Minibinder variants against the twitching motility protein PilT

Target, PilT from Clostridiaceae (possibly a single domain): MVQVITGEKGAGKTKKLISIANEMISSTKGHIVYISNNMENIFDLNSRIRLIDTSQFPISSIDSFLGFVYGIISEDYDIDTIFIDNLNNIFKDNFELVEEFIKNIKFAEEKYGISFILGIRAPENRTFNVEAEYLAV

Starting minibinder, 94 residues: NDDDDEDDEDRERMRKAGTRAFREGFEKRGSPFAAFHLILLLVRHFKATGAAPDADDRAAYTLLRDNEAALLAAGDEEDRAAFRELKEIFARFQ

Modelled complex:
Amino acid sequence: MVQVITGEKGAGKTKKLISIANEMISSTKGHIVYISNNMENIFDLNSRIRLIDTSQFPISSIDSFLGFVYGIISEDYDIDTIFIDNLNNIFKDNFELVEEFIKNIKFAEEKYGISFILGIRAPENRTFNVEAEYLAV
Amino acid sequence: NDDDDEDDEDRERMRKAGTRAFREGFEKRGSPFAAFHLILLLVRHFKATGAAPDADDRAAYTLLRDNEAALLAAGDEEDRAAFRELKEIFARFQ
């Protein structure tokens, strides 16, 4: 499943993502990966969650970030769910690229059963031209 | 263990995309973080498949070996262990 949390800066998206991840870790049979470029709230993550700091990885394009995510999946065949916080920072607020990214990761979701939960800074009523479930903050 | 033969091409395509992304991250920006992910990806791939390295895999390994001293200094013990494991794997295919 691909799920999206949208909202303006300061709406509580990161706290919601962390809350979901911590709740999920108690019931999952697989691994949970949390990808973020902002480490300010990482101390609230359960230590069993694999945290990946994208600020240490030079992302220069959508293909670069897709390759990065596919590489993470290829490192660990037991991933249940991947959280990506601040997705719009990676694409410099280009929502067409955000839509393209989501279309590509739906392939991995459909083929390998990996769930994705995405945090995107956008107006609350913003939708993307892709099939995704929208979660409330 | 539930490999799907129909998905082997897709899995290989994803692995190659990851290899390229991590290699570029290391080559262009000098990120030790990217290099250690490249090591993990290669070790996982060869352990899971038993396949021989292709030309891209060998090029990636050469890049890692050419920078070994810097990577060992930058990594933690888990990173160094993974690098040793990768070297053992590639020694089998010389």

The site on PilT includes a hydrophobic patch (F57, I59, F68), the helical stretch from G67 to E75, and F107, K111 and Y112. The binder meets it mainly through its first two helices.

All structures and effects on binding here are computed from a model's assessment of the interface, and none is measured. Each trial mutates the baseline, the best binder so far.

Q: G25 and R29, in binder helix 1, both lie by target P58, the glycine only grazing it. What does G25I/R29S do?

A: Predicted affinity increases sharply, and this becomes the baseline. I25 reaches target F57, I59 and F68, while S29 largely lets go of P58. Covering the hydrophobic patch is a plausible reason, though neither mutation is tested alone.

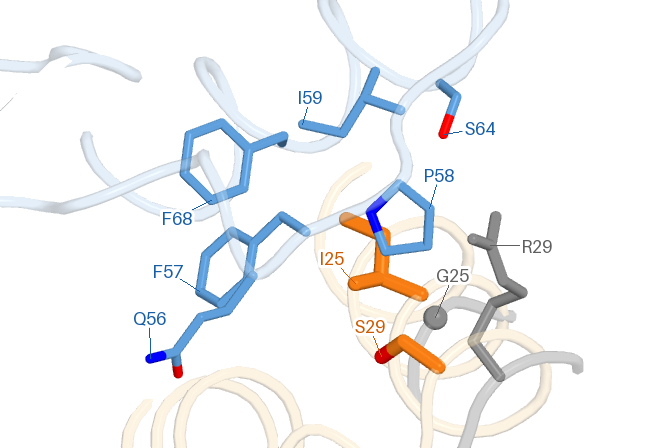
G25I/R29S near target F57, P58, I59 and F68, with old side chains gray, new ones orange and target residues blue. Throughout, dashed lines are the polar contacts of just the one model drawn; the discussion ignores those that don't recur across predictions.

Q: Binder F22 rests on target F68, G71, I72 and E75, and H37 in helix 2 hydrogen-bonds to that glutamate. How does F22L/H37F fare?

A: It ranks far worse and is dropped. The model cannot place it reliably. A smaller side chain at 22, the loss of hydrogen bonding at 37, or both could be responsible.

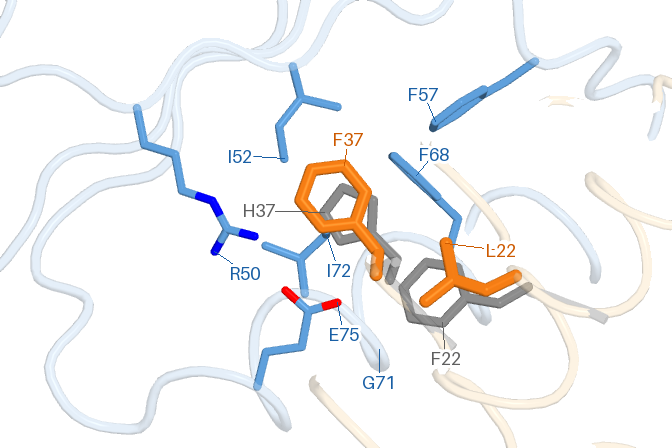
F22L/H37F laid onto the baseline's pose, near target F68, G71, I72 and E75.

Q: A17 in helix 1 skims target G67 and Y70, and binder loop residue S31 touches target F57. What about A17N/S31Y?

A: It scores far below the baseline, which stays. Both new residues keep the old partners, but binder I25 loses target I59, among other shifts. A bulky tyrosine may disturb the nearby packing, though the contacts do not settle the cause.

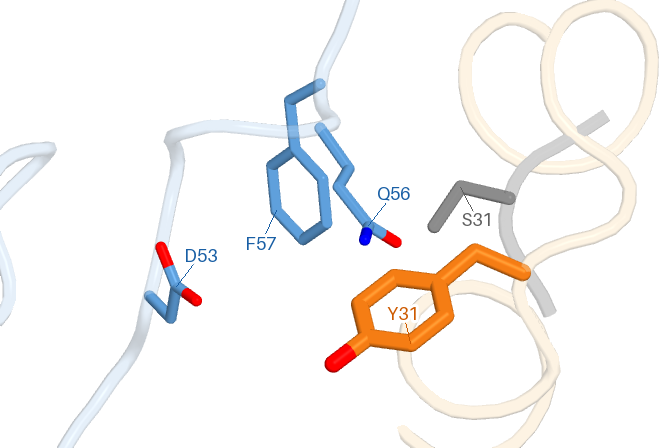
S31Y with target D53, Q56 and F57.

Q: In helix 2, A34 brushes target F57 and L40 leans on target E75. What follows from A34K/L40V?

A: The pair is predicted to weaken binding greatly and is discarded. No dependable complex emerges. Lysine may force a charge against the hydrophobic patch, and the shorter valine may also contribute.

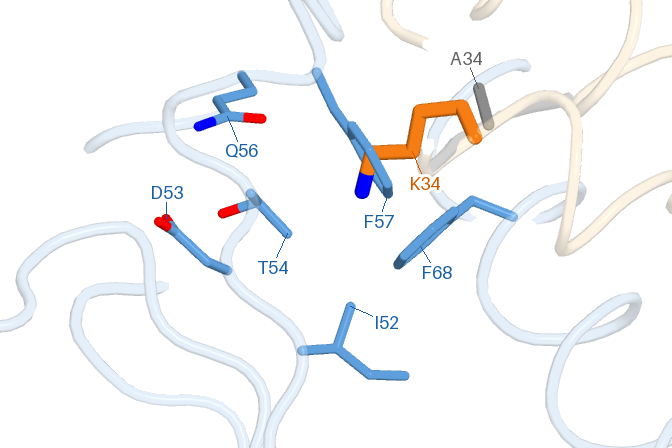
A34K laid onto the baseline's pose, near target I52, F57 and F68.

Q: What if binder L40, lying against target E75, takes the single mutation L40R?

A: The ranking is about the same, so leucine stays. R40 forms a salt bridge with target E75 but approaches the positive target R50, so attraction and repulsion may cancel.

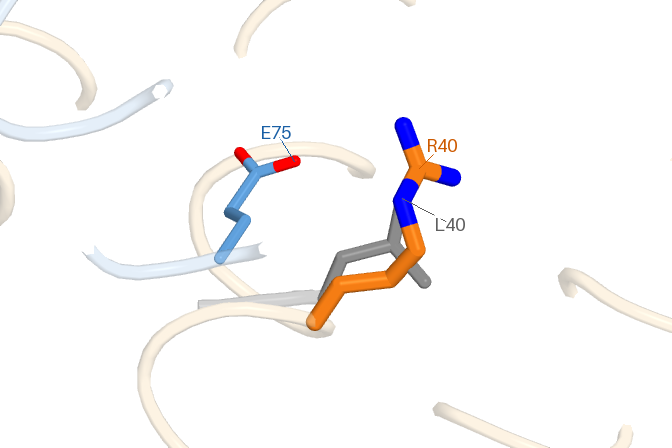
L40R beside target E75.

Q: R11 in helix 1 lies against target Y77 and Y112. How does R11E compare?

A: Predicted affinity decreases steeply, and arginine is retained. E11 hardly reaches either tyrosine, probably because a shorter, negatively charged side chain covers aromatic rings poorly.

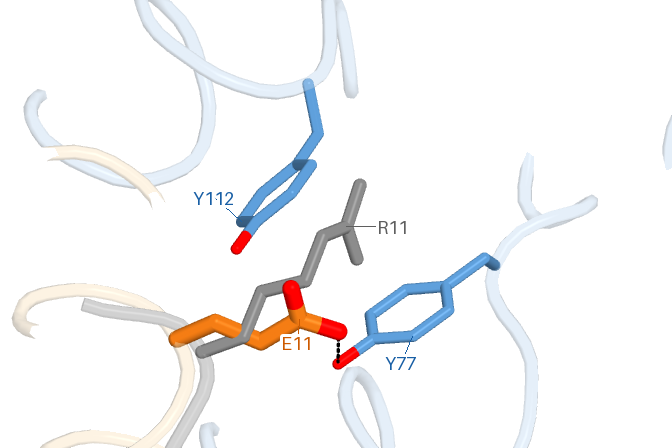
R11E with target Y77 and Y112.

Q: Further along helix 1, M14 contacts target Y70 and Y112, and R15 meets target S74. What does M14R/R15K do?

A: It ranks far worse, leaving the baseline in place. Its position on the target is uncertain. One possible cause is the cost of burying a charge where methionine sits against the tyrosines.

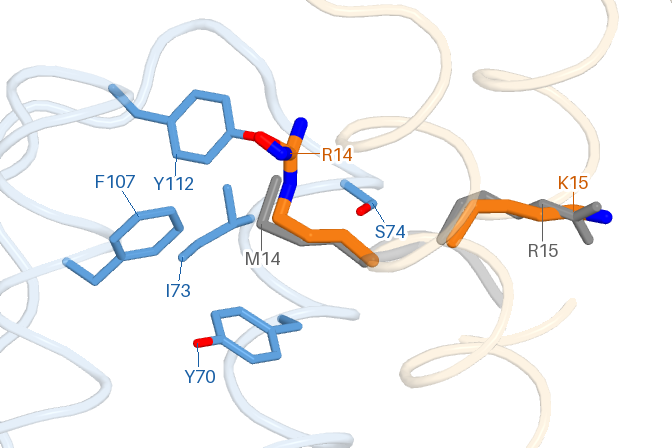
M14R/R15K near target Y70, S74 and Y112.

Q: F33 in helix 2 touches target Q56 and F57. What is the effect of F33V?

A: It scores above the baseline and replaces it. V33 keeps target F57 and gives up Q56. A compact side chain may fit more easily here, although the contacts alone do not explain the gain.

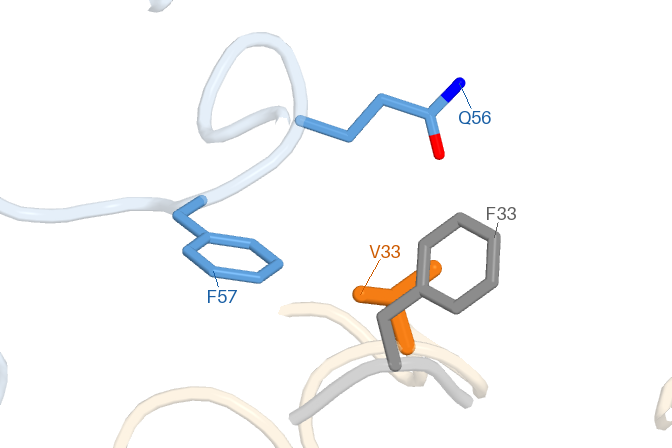
F33V beside target Q56 and F57.

Q: Binder H37 now sits against target I52 and hydrogen-bonds to target E75. How does H37M fare?

A: It is predicted to weaken binding greatly, so histidine stays. The model finds no trustworthy arrangement. Neither methionine nor the earlier phenylalanine can donate a side-chain hydrogen bond, which suggests that this polar contact matters.

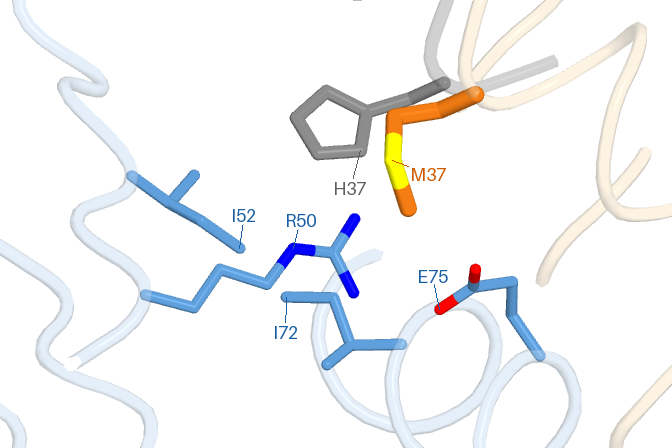
H37M among target R50, I52, I72 and E75.

Q: Binder A34 touches target F57, and L40 still rests on target E75. What comes of A34I/L40R?

A: Predicted affinity increases, and both mutations enter the baseline. I34 contacts target F57 and F68, while R40 again pairs with target E75 near R50. Since L40R alone makes little difference on the previous baseline, the added hydrophobic packing of I34 is the likelier source.

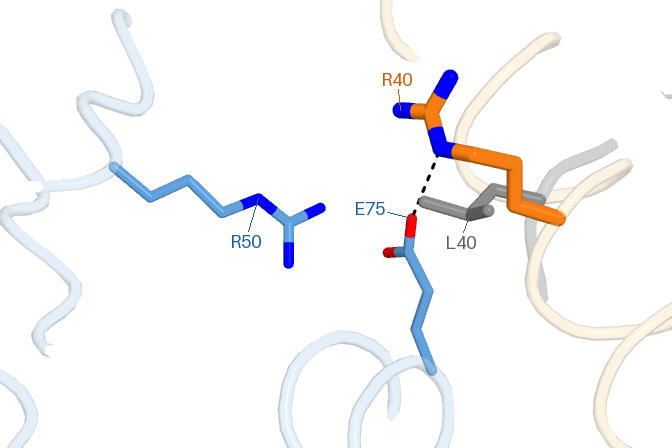
L40R with target R50 and E75.

Q: Binder R11 lies on target Y77 and Y112, with a backbone hydrogen bond to the latter, and R15 has one to target S74. What about R11F/R15K?

A: It scores about level with the baseline and is not adopted. F11 preserves the arginine's contacts, and K15 touches target S74 without the hydrogen bond. Position 11 seems to need coverage of the tyrosines more than positive charge. The tolerance of K15 also points to M14R as the earlier problem.

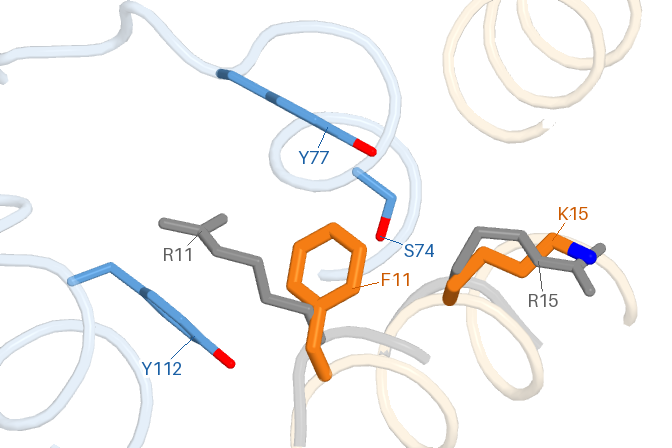
R11F/R15K with target S74, Y77 and Y112.

Q: D7 in helix 1 has a salt bridge to target K111 and a backbone hydrogen bond to target Y112, while L41 in helix 2 covers target G71 and S74. How does D7N/L41R rank?

A: Far worse, and the baseline holds. N7 touches target Y112 but loses both polar links. R41 gains a salt bridge to target E75 and a hydrogen bond to the G71 backbone, yet binder F22 loses target G71 and I72. Either the missing charge pair or crowding by arginine could outweigh the new bonds.

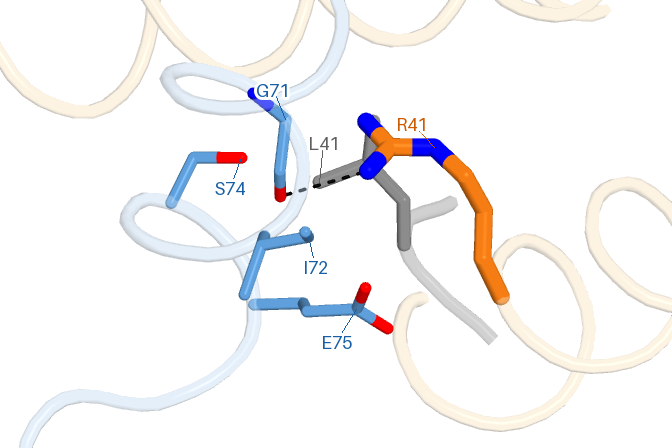
L41R near target G71, I72, S74 and E75.

Q: Binder A17 grazes target G67 and Y70, and F22 rests on target F68, G71 and I72. What does A17R/F22Y do?

A: Predicted affinity is essentially unchanged, and neither is kept. R17 forms a salt bridge with target D63 and touches L66 and Y70. Y22 hydrogen-bonds to target E75 and the backbone of G71 and I72. The cost of stripping water from these polar groups may offset their bonds.

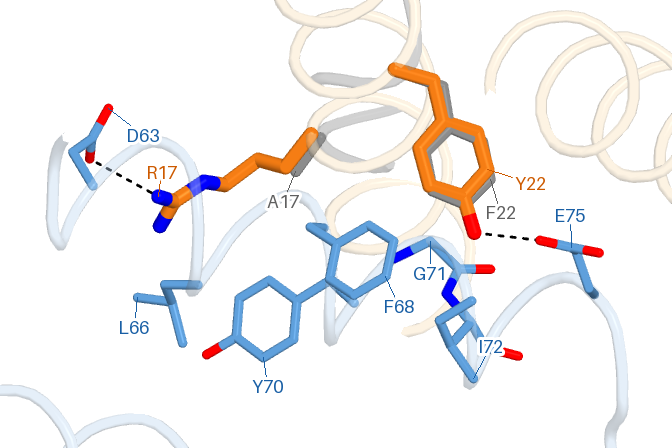
A17R/F22Y near target D63, L66, Y70, G71, I72 and E75.

Q: A69 in binder helix 3 has no consistent contact with the target. What happens with A69P?

A: It ranks about the same, and alanine stays. Proline often disrupts helices, but P69 also has no lasting target contact, so any distortion probably spares the interface.

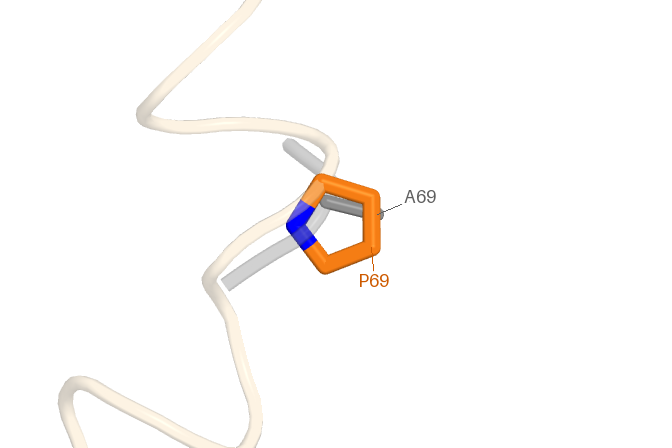
A69P, with no target residue near enough to draw.

Q: G18 in helix 1 lightly touches target G67, Y70 and G71, and R44 in helix 2 meets target E75 and Y77. How does G18L/R44I compare?

A: It scores far below the baseline and is set aside. No reliable binding mode is found. Leucine may wedge apart helices that glycine lets approach closely, or isoleucine may lack arginine's reach.

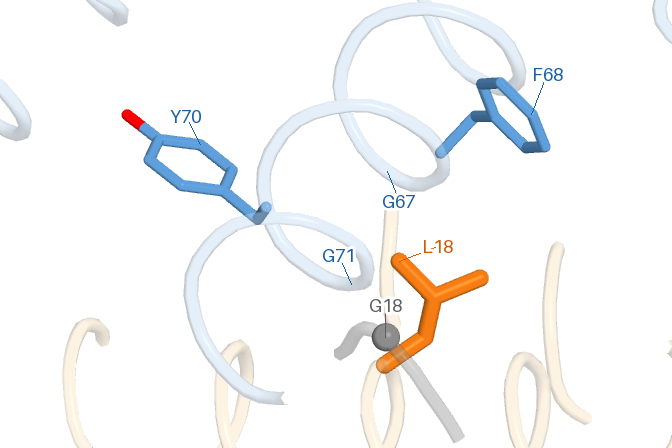
G18L facing target G67, F68, Y70 and G71.

Q: Binder V33 contacts target F57. What does V33I change?

A: Predicted affinity holds about steady, so valine remains. I33 also touches target Q56, apparently to little effect, and either branched side chain seems to fit.

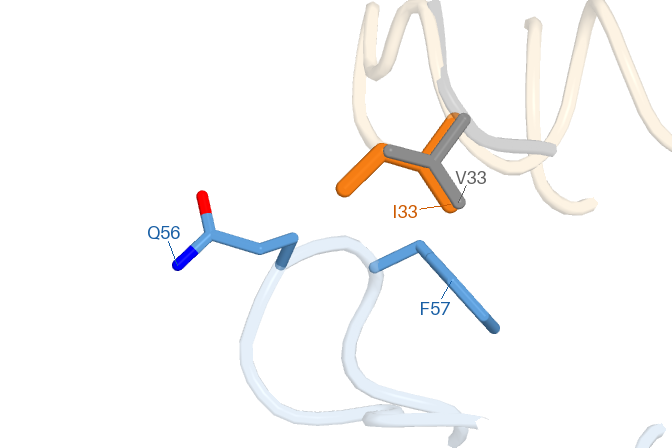
V33I beside target Q56 and F57.

The best design overall carries G25I/R29S/F33V/A34I/L40R and ranks far better than the start, with a confidently modelled interface: NDDDDEDDEDRERMRKAGTRAFREIFEKSGSPVIAFHLIRLLVRHFKATGAAPDADDRAAYTLLRDNEAALLAAGDEEDRAAFRELKEIFARFQ

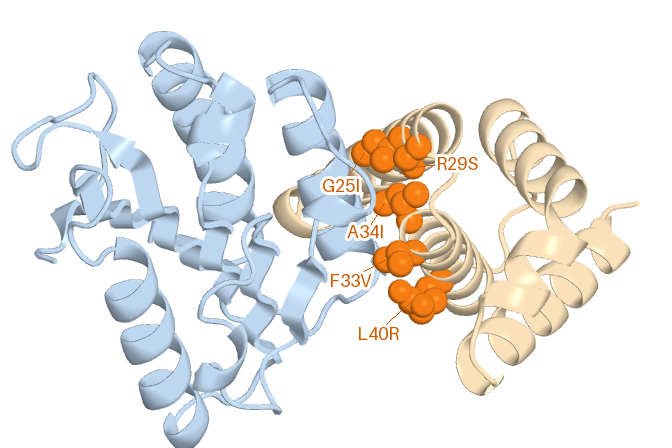
The whole final complex, with the target pale blue, the binder pale orange and side chains that differ from the start as orange spheres.

The predictions favor branched hydrophobic side chains around target F57 and F68: isoleucine at binder positions 25 and 34, and valine or isoleucine at 33. Along the target helix, they favor histidine at binder position 37 to hydrogen-bond with target E75, and accept phenylalanine or tyrosine at 22 and leucine or arginine at 40. Position 11 appears to need a side chain large enough to cover target Y77 and Y112.

On the less certain evidence of paired mutations, they also favor keeping binder D7, M14, G18, S31, L41 and R44. That means avoiding positive charge at 14, 34 and 41 and bulk at 18 and 31. Extra salt bridges and hydrogen bonds do not by themselves raise predicted affinity in this series.